The target was the eukaryotic glycine cleavage system H protein.

Target sequence: MQCEDEITIGISSYAQENLGDVVYVSLPQVGDTVKEKDVIGEVESVKATSNVYSPVDGTVSAVNENLKDEPGLVNQSPEEKGWLIKVKCSEIPKGLMDEAAYKKFLE

Starting nanobody, numbered sequentially along the chain: QVQLVESGGGLVQVGGSLRLSCVVSGSGSSLLNVGWYRQAPGKRREMVADIHGGSLLIYAGSVKGRFTISRDNAKKTSYLQMNNVKPEDTGVYYCRLYYGGDYWGQGTQVTVSS

The predicted pose of the binder on its target:
Amino acid sequence: MQCEDEITIGISSYAQENLGDVVYVSLPQVGDTVKEKDVIGEVESVKATSNVYSPVDGTVSAVNENLKDEPGLVNQSPEEKGWLIKVKCSEIPKGLMDEAAYKKFLE
Amino acid sequence: QVQLVESGGGLVQVGGSLRLSCVVSGSGSSLLNVGWYRQAPGKRREMVADIHGGSLLIYAGSVKGRFTISRDNAKKTSYLQMNNVKPEDTGVYYCRLYYGGDYWGQGTQVTVSS
């Protein structure tokens, strides 16, 4: 099963509430190749800095340039204006890798 | 064992709205990685929306701004809110859970009529 379209990646409303007020967002460059679990950016809030990990393999097709000037859009409009990147993905998400716990669950 | 049951499909007119539900049951199940996929006749199954690790939202470009994925952890239910539906949204919609295994529901048919 393959991902054949451009996808839009953002932070859930739950995640932005836990982060607090976002003051800075670092994003990749258009054209970057990413793999699942690569660090593709950072979100800095008044509380902490958190890495953003790619959920998929693919190529970055767009980044939200508005977040350079208005990082608070991540808080104010996480579902609409606060998106982070768009990716031309090659495969659907495979999951978080805790290999030991994952294997034990499958046993 | 983990089981996923989709509901809420049916006939909807172009421009209308429909909400799909996916109830997850089974010991040890978690909505950490939950998604919605669809398959139109003659096409491959495609990702529609996904919650990855509880913190990232992923939307296919064709549905961004029209569909919203959500979850209610207490009810072990994921929702797909479909607004402003188009004929190309017609297909069988599948719920997927992919943490501690890769699980799929049986699907619910959505048909968009003009």
């Amino acid at each position: 099963m393959q991902c054949e379209d451009e996808i839009t990646i953002g932070i859930s409303s739950y995640a932005q509430e836990n982060l607090g007020d976002v003051v800075y967002v670092s994003l990749p460059q258009v054209g970057d190749t990413v793999k699942e679990k690569d660090v593709i950016g950072e979100v800095e809030s008044v509380k902490a800095t958190s890495n953003v990990y790619s959920p998929v393999d693919g190529t970055v097709s767009a980044v939200n340039e508005n977040l350079k000037d208005e990082p608070g859009l991540v808080n104010q409009s996480p579902e609409e204006k606060g998106w982070l990147i768009k990716v031309k993905c090659s495969e659907i998400p495979k999951g978080l890798m805790d290999e030991a716990a994952y294997k034990k669950f499958l046993e | 064992q983990v089981q996923l049951v989709e509901s809420g499909g049916g006939l909807v007119q172009v421009g209308g709205s429909l909400r799909l539900s996916c109830v997850v049951s089974g010991s040890g199940s978690s909505l950490l990685n939950v998604g919605w996929y669809r398959q139109a006749p003659g096409k491959r199954r495609e990702m529609v929306a996904d919650i990855h690790g509880g913190s990232l939202l992923i939307y296919a470009g064709s549905v961004k701004g029209r569909f919203t994925i959500s979850r209610d952890n207490a009810k072990k239910t994921s929702y797909l809110q479909m607004n402003n539906v188009k004929p190309e949204d017609t297909g069988v919609y599948y719920c997927r859970l992919y943490y501690g295994g890769d699980y799929w529901g049986q699907g619910t048919q959505v048909t968009v009529s003009s």

All structures and outcomes described here were computed rather than measured, and remain unverified predictions.

The first round tested D102W in the binder's CDR3, where Asp102 had no stable contact with the target. The variant was a far poorer predicted binder than the parent. It could not be placed reliably on the target, perhaps because the bulky indole disturbed the loop.

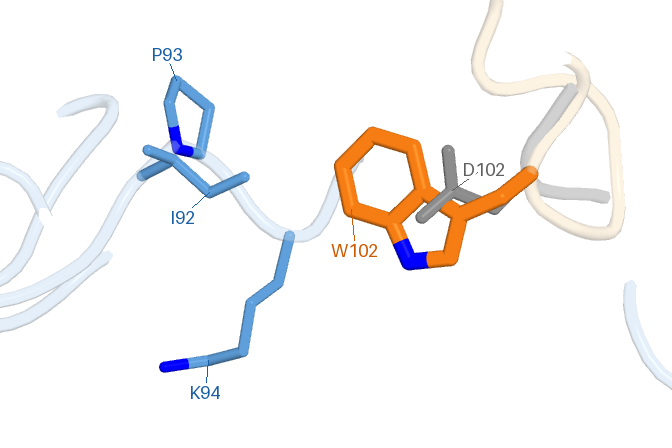
D102W overlaid on the parent's pose near target Ile92, Pro93 and Lys94, with the old side chain in gray, the new one in orange and target residues in blue. Throughout, dashed lines are the polar contacts of just the one model drawn; the text counts only contacts that most of the models share.

L57F changed a CDR2 leucine that formed a backbone hydrogen bond with target Gly10 and packed against Ile11, Ser12 and Glu79. The mutation was predicted to weaken binding greatly. No dependable binding mode emerged, suggesting that a rigid ring fitted poorly beside the paired backbones.

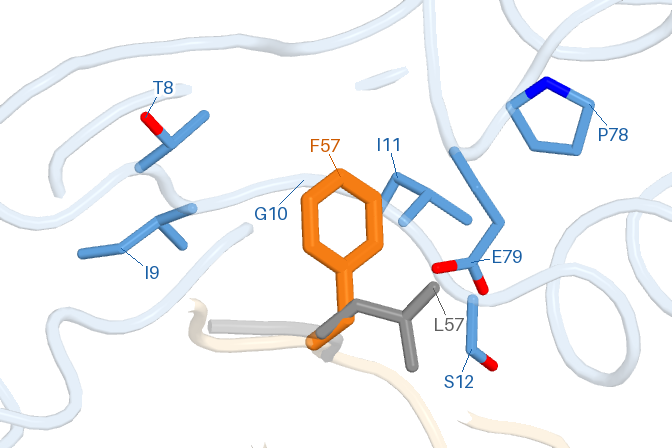
L57F with target Gly10, Ile11, Ser12 and Glu79.

G53F added a side chain at CDR2 Gly53, which made no consistent target contact. This variant was predicted to bind much more weakly. Its placement was uncertain; the loop may need glycine's conformational freedom here.

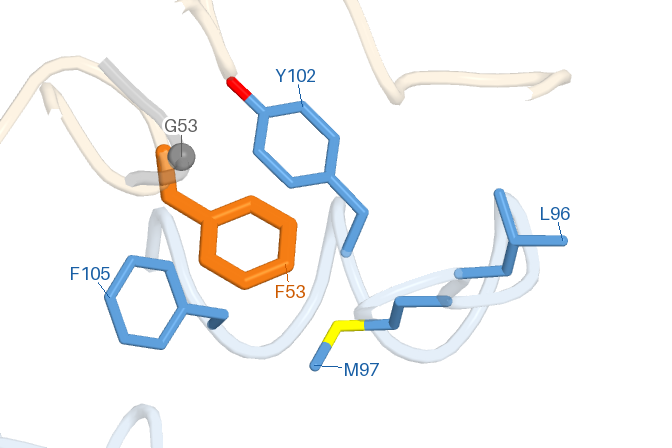
G53F with target Leu96, Met97, Tyr102 and Phe105.

In CDR3, Y99M replaced a tyrosine that had no persistent contact with the target. The result was a much poorer predicted binder. The complex was not modelled with confidence, a loss that the parent's contacts did not explain.

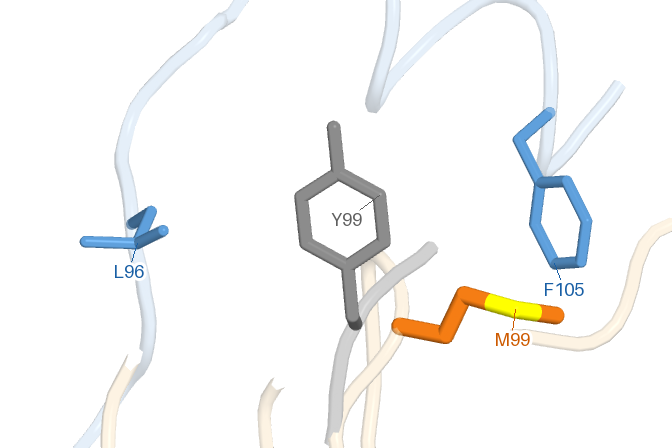
Y99M overlaid on the parent's pose near target Leu96 and Phe105.

R96Y altered CDR3 Arg96, whose side chain hydrogen-bonded to the backbone of target Pro93. Predicted binding weakened sharply. The variant found no reliable orientation, possibly because tyrosine could not reproduce the reach and donor geometry of arginine.

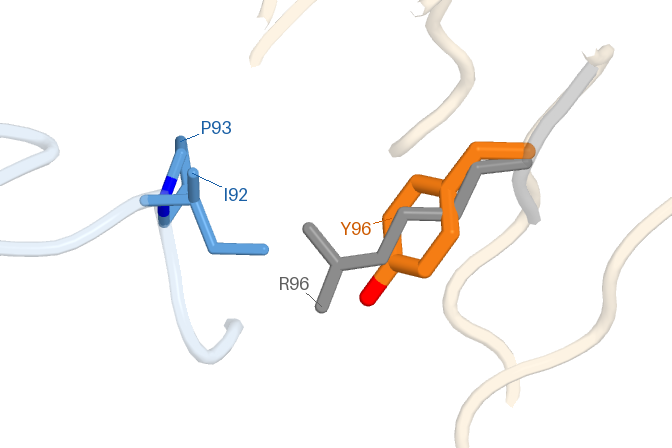
R96Y overlaid on the parent's pose near target Ile92 and Pro93.

The next round introduced L32T in CDR1, where Leu32 did not steadily touch the target. The variant was predicted to bind far more weakly. Its position was poorly defined, and no lost contact accounted for this.

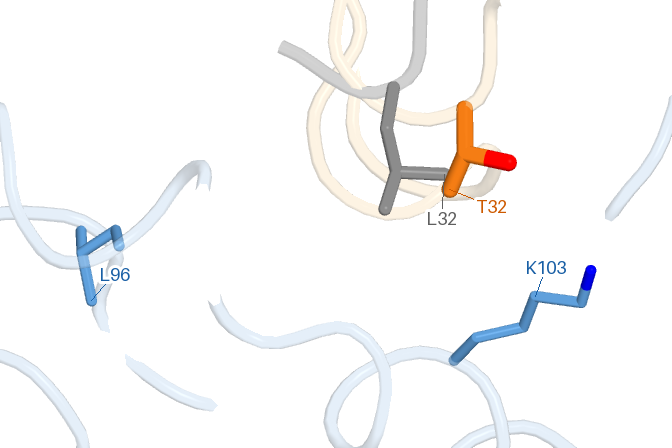
L32T with target Leu96 and Lys103.

Y103H exchanged a CDR3 tyrosine, also without lasting target contacts, for a smaller, more polar ring. This gave a far poorer predicted binder. No trustworthy complex was obtained; the tyrosine may have supported the loop's shape.

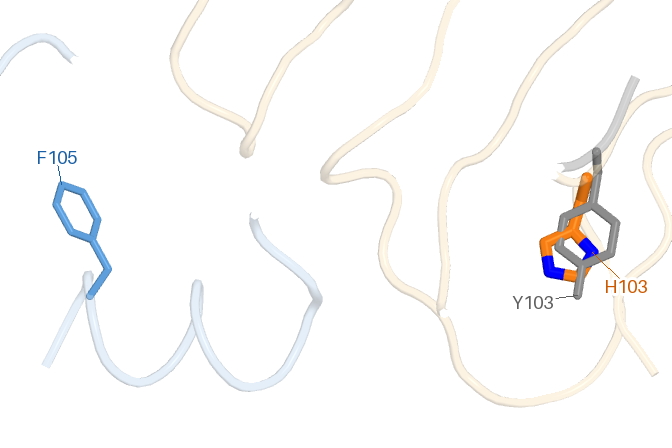
Y103H with target Phe105.

L57V returned to CDR2 Leu57, which paired with the backbone of target Gly10 and lay against Ile11, Ser12 and Glu79. The mutation was predicted to weaken binding severely. As with phenylalanine, the binding mode was unresolved. Since both a larger and a smaller hydrophobic residue fared badly, leucine's particular shape probably mattered.

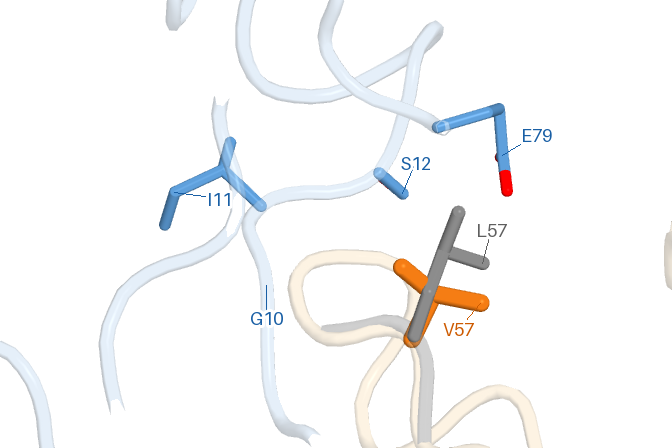
L57V with target Gly10, Ile11, Ser12 and Glu79.

N33Y enlarged CDR1 Asn33, which only grazed target Gly95. The variant was a better predicted binder and became the parent. Tyr33 made no stable target contact in this model, and binder Arg44 lost its packing against target Gln2, so the contacts did not explain the gain.

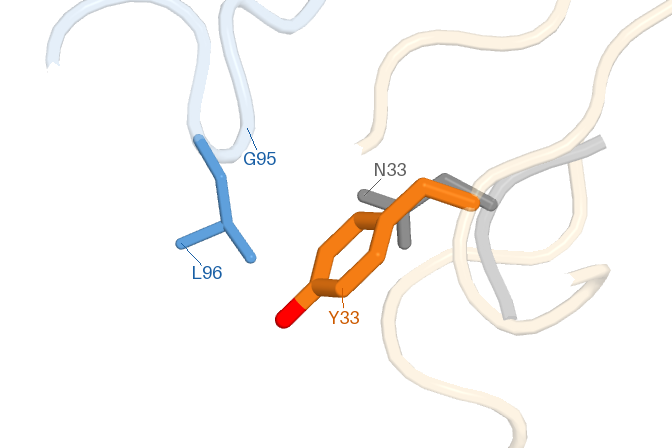
N33Y with target Gly95 and Leu96.

Y99D revisited CDR3 Tyr99, which in the new parent rested against target Leu96. The variant was predicted to bind much more weakly. It could not be positioned with confidence. A carboxylate is a poor partner for leucine, but uncharged methionine had also fared badly, suggesting a need for the aromatic ring itself.

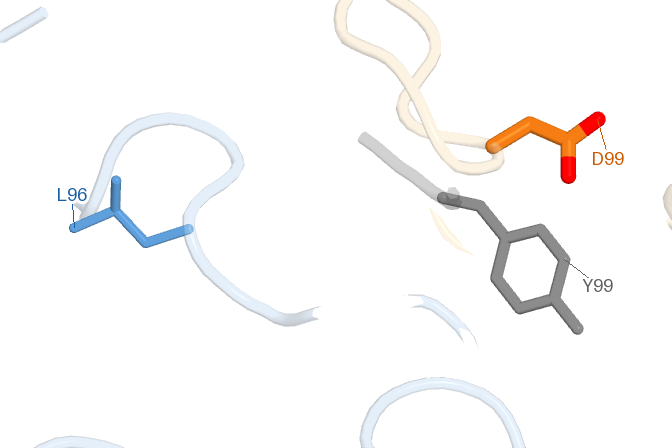
Y99D with target Leu96.

Y98N replaced the neighbouring CDR3 tyrosine, which packed against target Pro93 and Gly95. A large drop in predicted binding followed. No clear arrangement of the complex emerged; the small amide probably could not cover this target loop as the ring had.

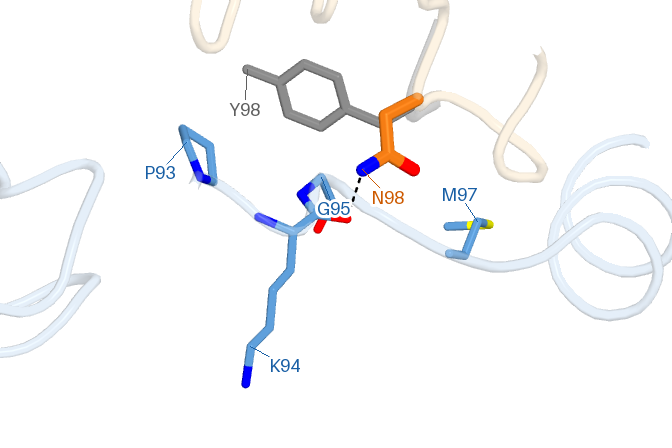
Y98N with target Pro93, Lys94, Gly95 and Met97.

D50E lengthened CDR2 Asp50, which made only marginal contact with target Pro93. Although the charge was unchanged, the variant was a far poorer predicted binder. Its placement was unreliable, perhaps because there was little room for an extra methylene group.

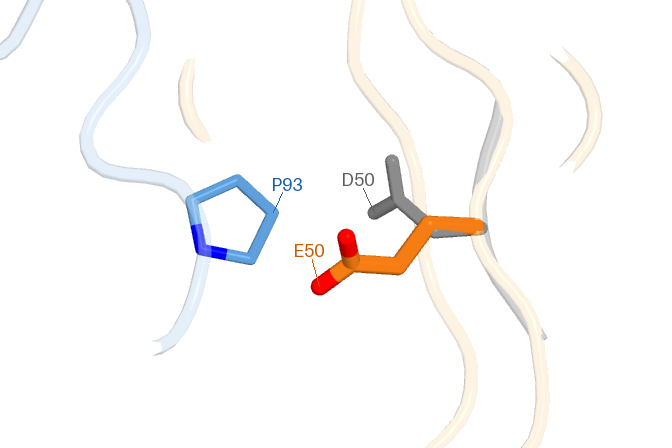
D50E overlaid on the parent's pose near target Pro93.

L56Y changed CDR2 Leu56, which lay against target Pro55. The mutation was predicted to strengthen binding and was carried forward. Tyr56 kept that contact, added packing against target Ile11 and Tyr53, and hydrogen-bonded to the Tyr53 backbone. Binder His52 also gained hydrogen bonds to target Glu36 and the Pro55 backbone, and packed against Pro93. The longer side chain probably anchored CDR2 more firmly by reaching a backbone partner unavailable to leucine.

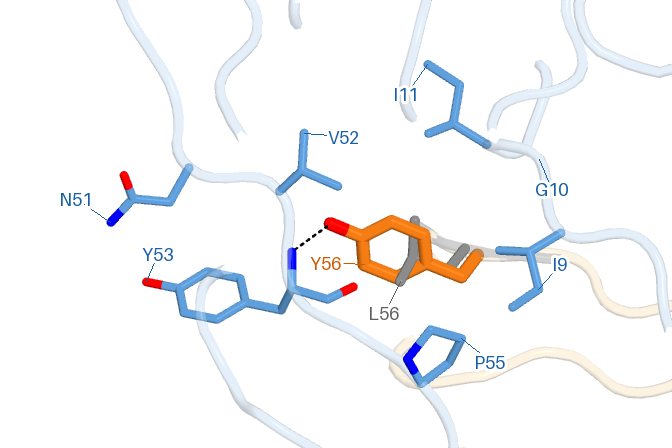
L56Y with target Ile11, Val52, Tyr53 and Pro55.

I58L moved the side-chain branch of CDR2 Ile58, which packed against target Ile7 and Pro55. The variant was predicted to bind more tightly and became the parent. Leu58 touched the same two residues, so the gain may have reflected a better fit to this hydrophobic patch, although the contacts alone did not show why.

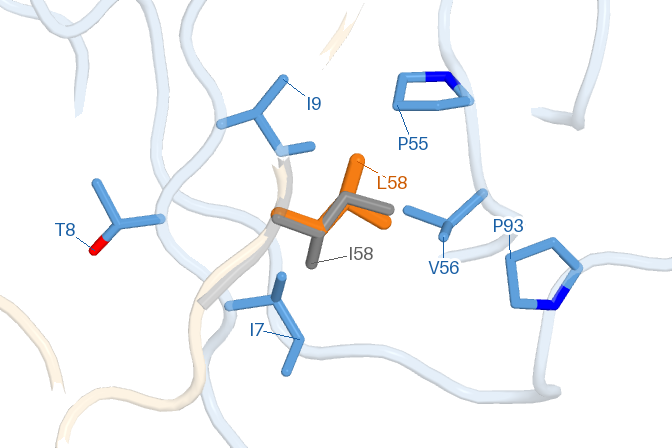
I58L with target Ile7, Ile9 and Pro55.

Y56F removed the hydroxyl of CDR2 Tyr56, which now packed against target Ile11, Val52, Tyr53 and Pro55 and hydrogen-bonded to the Tyr53 backbone. Binding was predicted to be far weaker. Phe56 retained the packing but could not form the hydrogen bond. Elsewhere, binder Tyr33, Tyr37 and Met47 lost contact with target Leu96, Met1 and Ile92, respectively. Together with L56Y, this suggested that the hydroxyl was key and helped seat the wider interface.

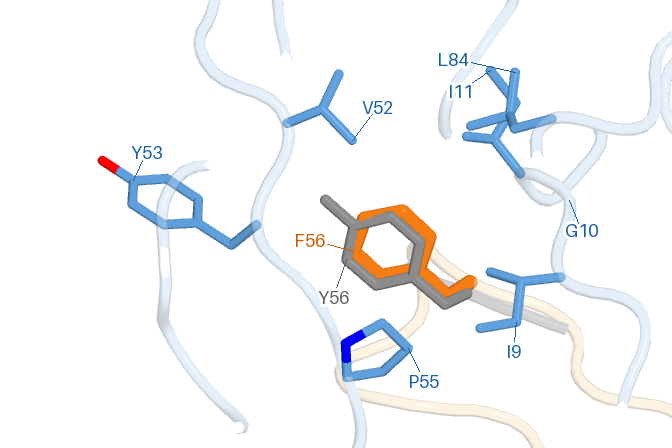
Y56F with target Ile11, Val52, Tyr53 and Pro55.

Y98K placed a positive charge at CDR3 Tyr98, whose ring lay across target Pro93, Lys94 and Gly95. This variant was a much poorer predicted binder. It settled into no dependable orientation. Repulsion from target Lys94 may have contributed, but loss of the flat ring better explained the results for both lysine and asparagine.

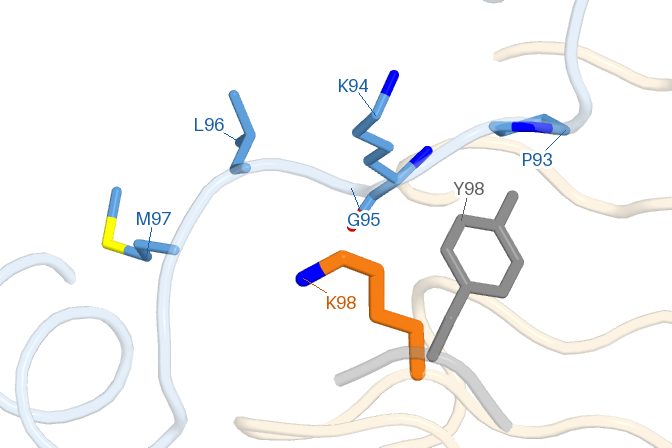
Y98K overlaid on the parent's pose near target Pro93, Lys94 and Gly95.

S55M extended CDR2 Ser55, which shared a backbone hydrogen bond with target Ser12. The mutation was predicted to weaken binding, and the parent was kept. Met55 preserved the bond and reached target Ala15, while binder Leu58 and Trp104 gained packing against target Ile9 and Met1, respectively. However, binder His52 lost its hydrogen bonds to target Glu36 and the Pro55 backbone, and binder Met47 lost contact with target Ile92. These losses apparently outweighed the added packing.

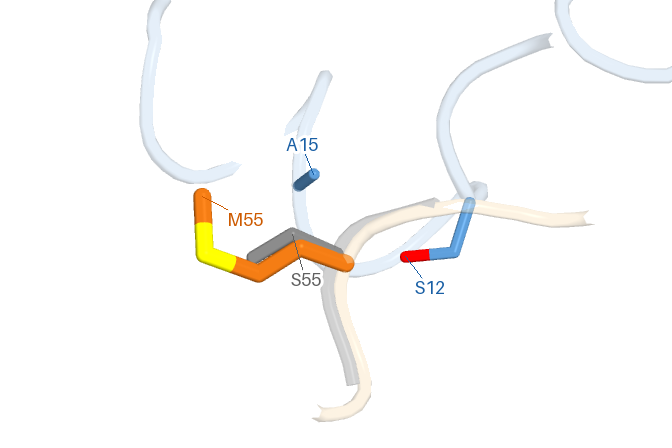
S55M with target Ser12 and Ala15.

The best design carried N33Y+L56Y+I58L. It was predicted to bind far more tightly than the starting nanobody, and its interface was modelled with confidence.

Final sequence: QVQLVESGGGLVQVGGSLRLSCVVSGSGSSLLYVGWYRQAPGKRREMVADIHGGSYLLYAGSVKGRFTISRDNAKKTSYLQMNNVKPEDTGVYYCRLYYGGDYWGQGTQVTVSS

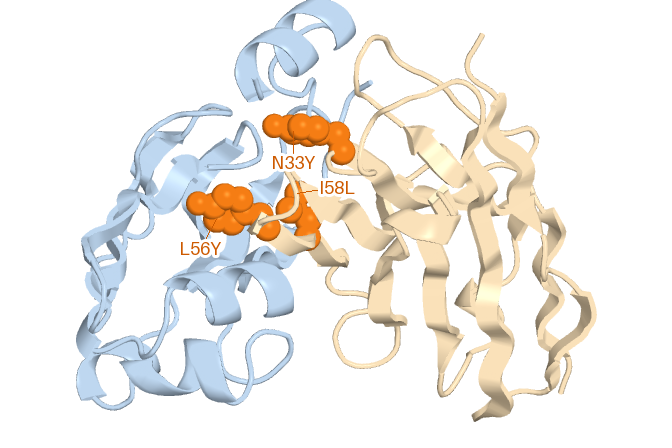
The final complex, with the target in pale blue, the binder in pale orange and side chains that differ from the start as orange spheres.

Overall, the predictions favored a binder that paired its backbone with the target's, through binder Ser55, Leu57, Tyr59 and Gly61 opposite target Ser12, Gly10, Thr8 and Glu6. Along this stretch they preferred small serine to methionine at position 55, tyrosine with its hydrogen-bonding hydroxyl at 56, and leucine at both 57 and 58. Binder His52 added hydrogen bonds to target Glu36 and the Pro55 backbone.

At the target's Ile92–Leu96 loop, the predictions favored the hydrogen-bonding Arg96 and the aromatic Tyr98 and Tyr33 on the binder, the last of which packed against target Gly95 and Leu96 in the final model. Binder Leu32 and Tyr99 both ended up against target Tyr102. In the framework, Tyr37 and Met47 supplied further packing and Arg44 formed a salt bridge with target Glu4, while Glu46 remained near the like-charged target Asp5; none of these positions was mutated.

The predictions argued against removing the Tyr56 hydroxyl, resizing Leu57, adding bulk at binder positions 50, 53, 55 or 102, and replacing the CDR3 tyrosines with the smaller or non-aromatic residues tried. Binder residues with little direct contact were often intolerant of change, and extra hydrophobic contact was not favored when it came at the cost of hydrogen bonds.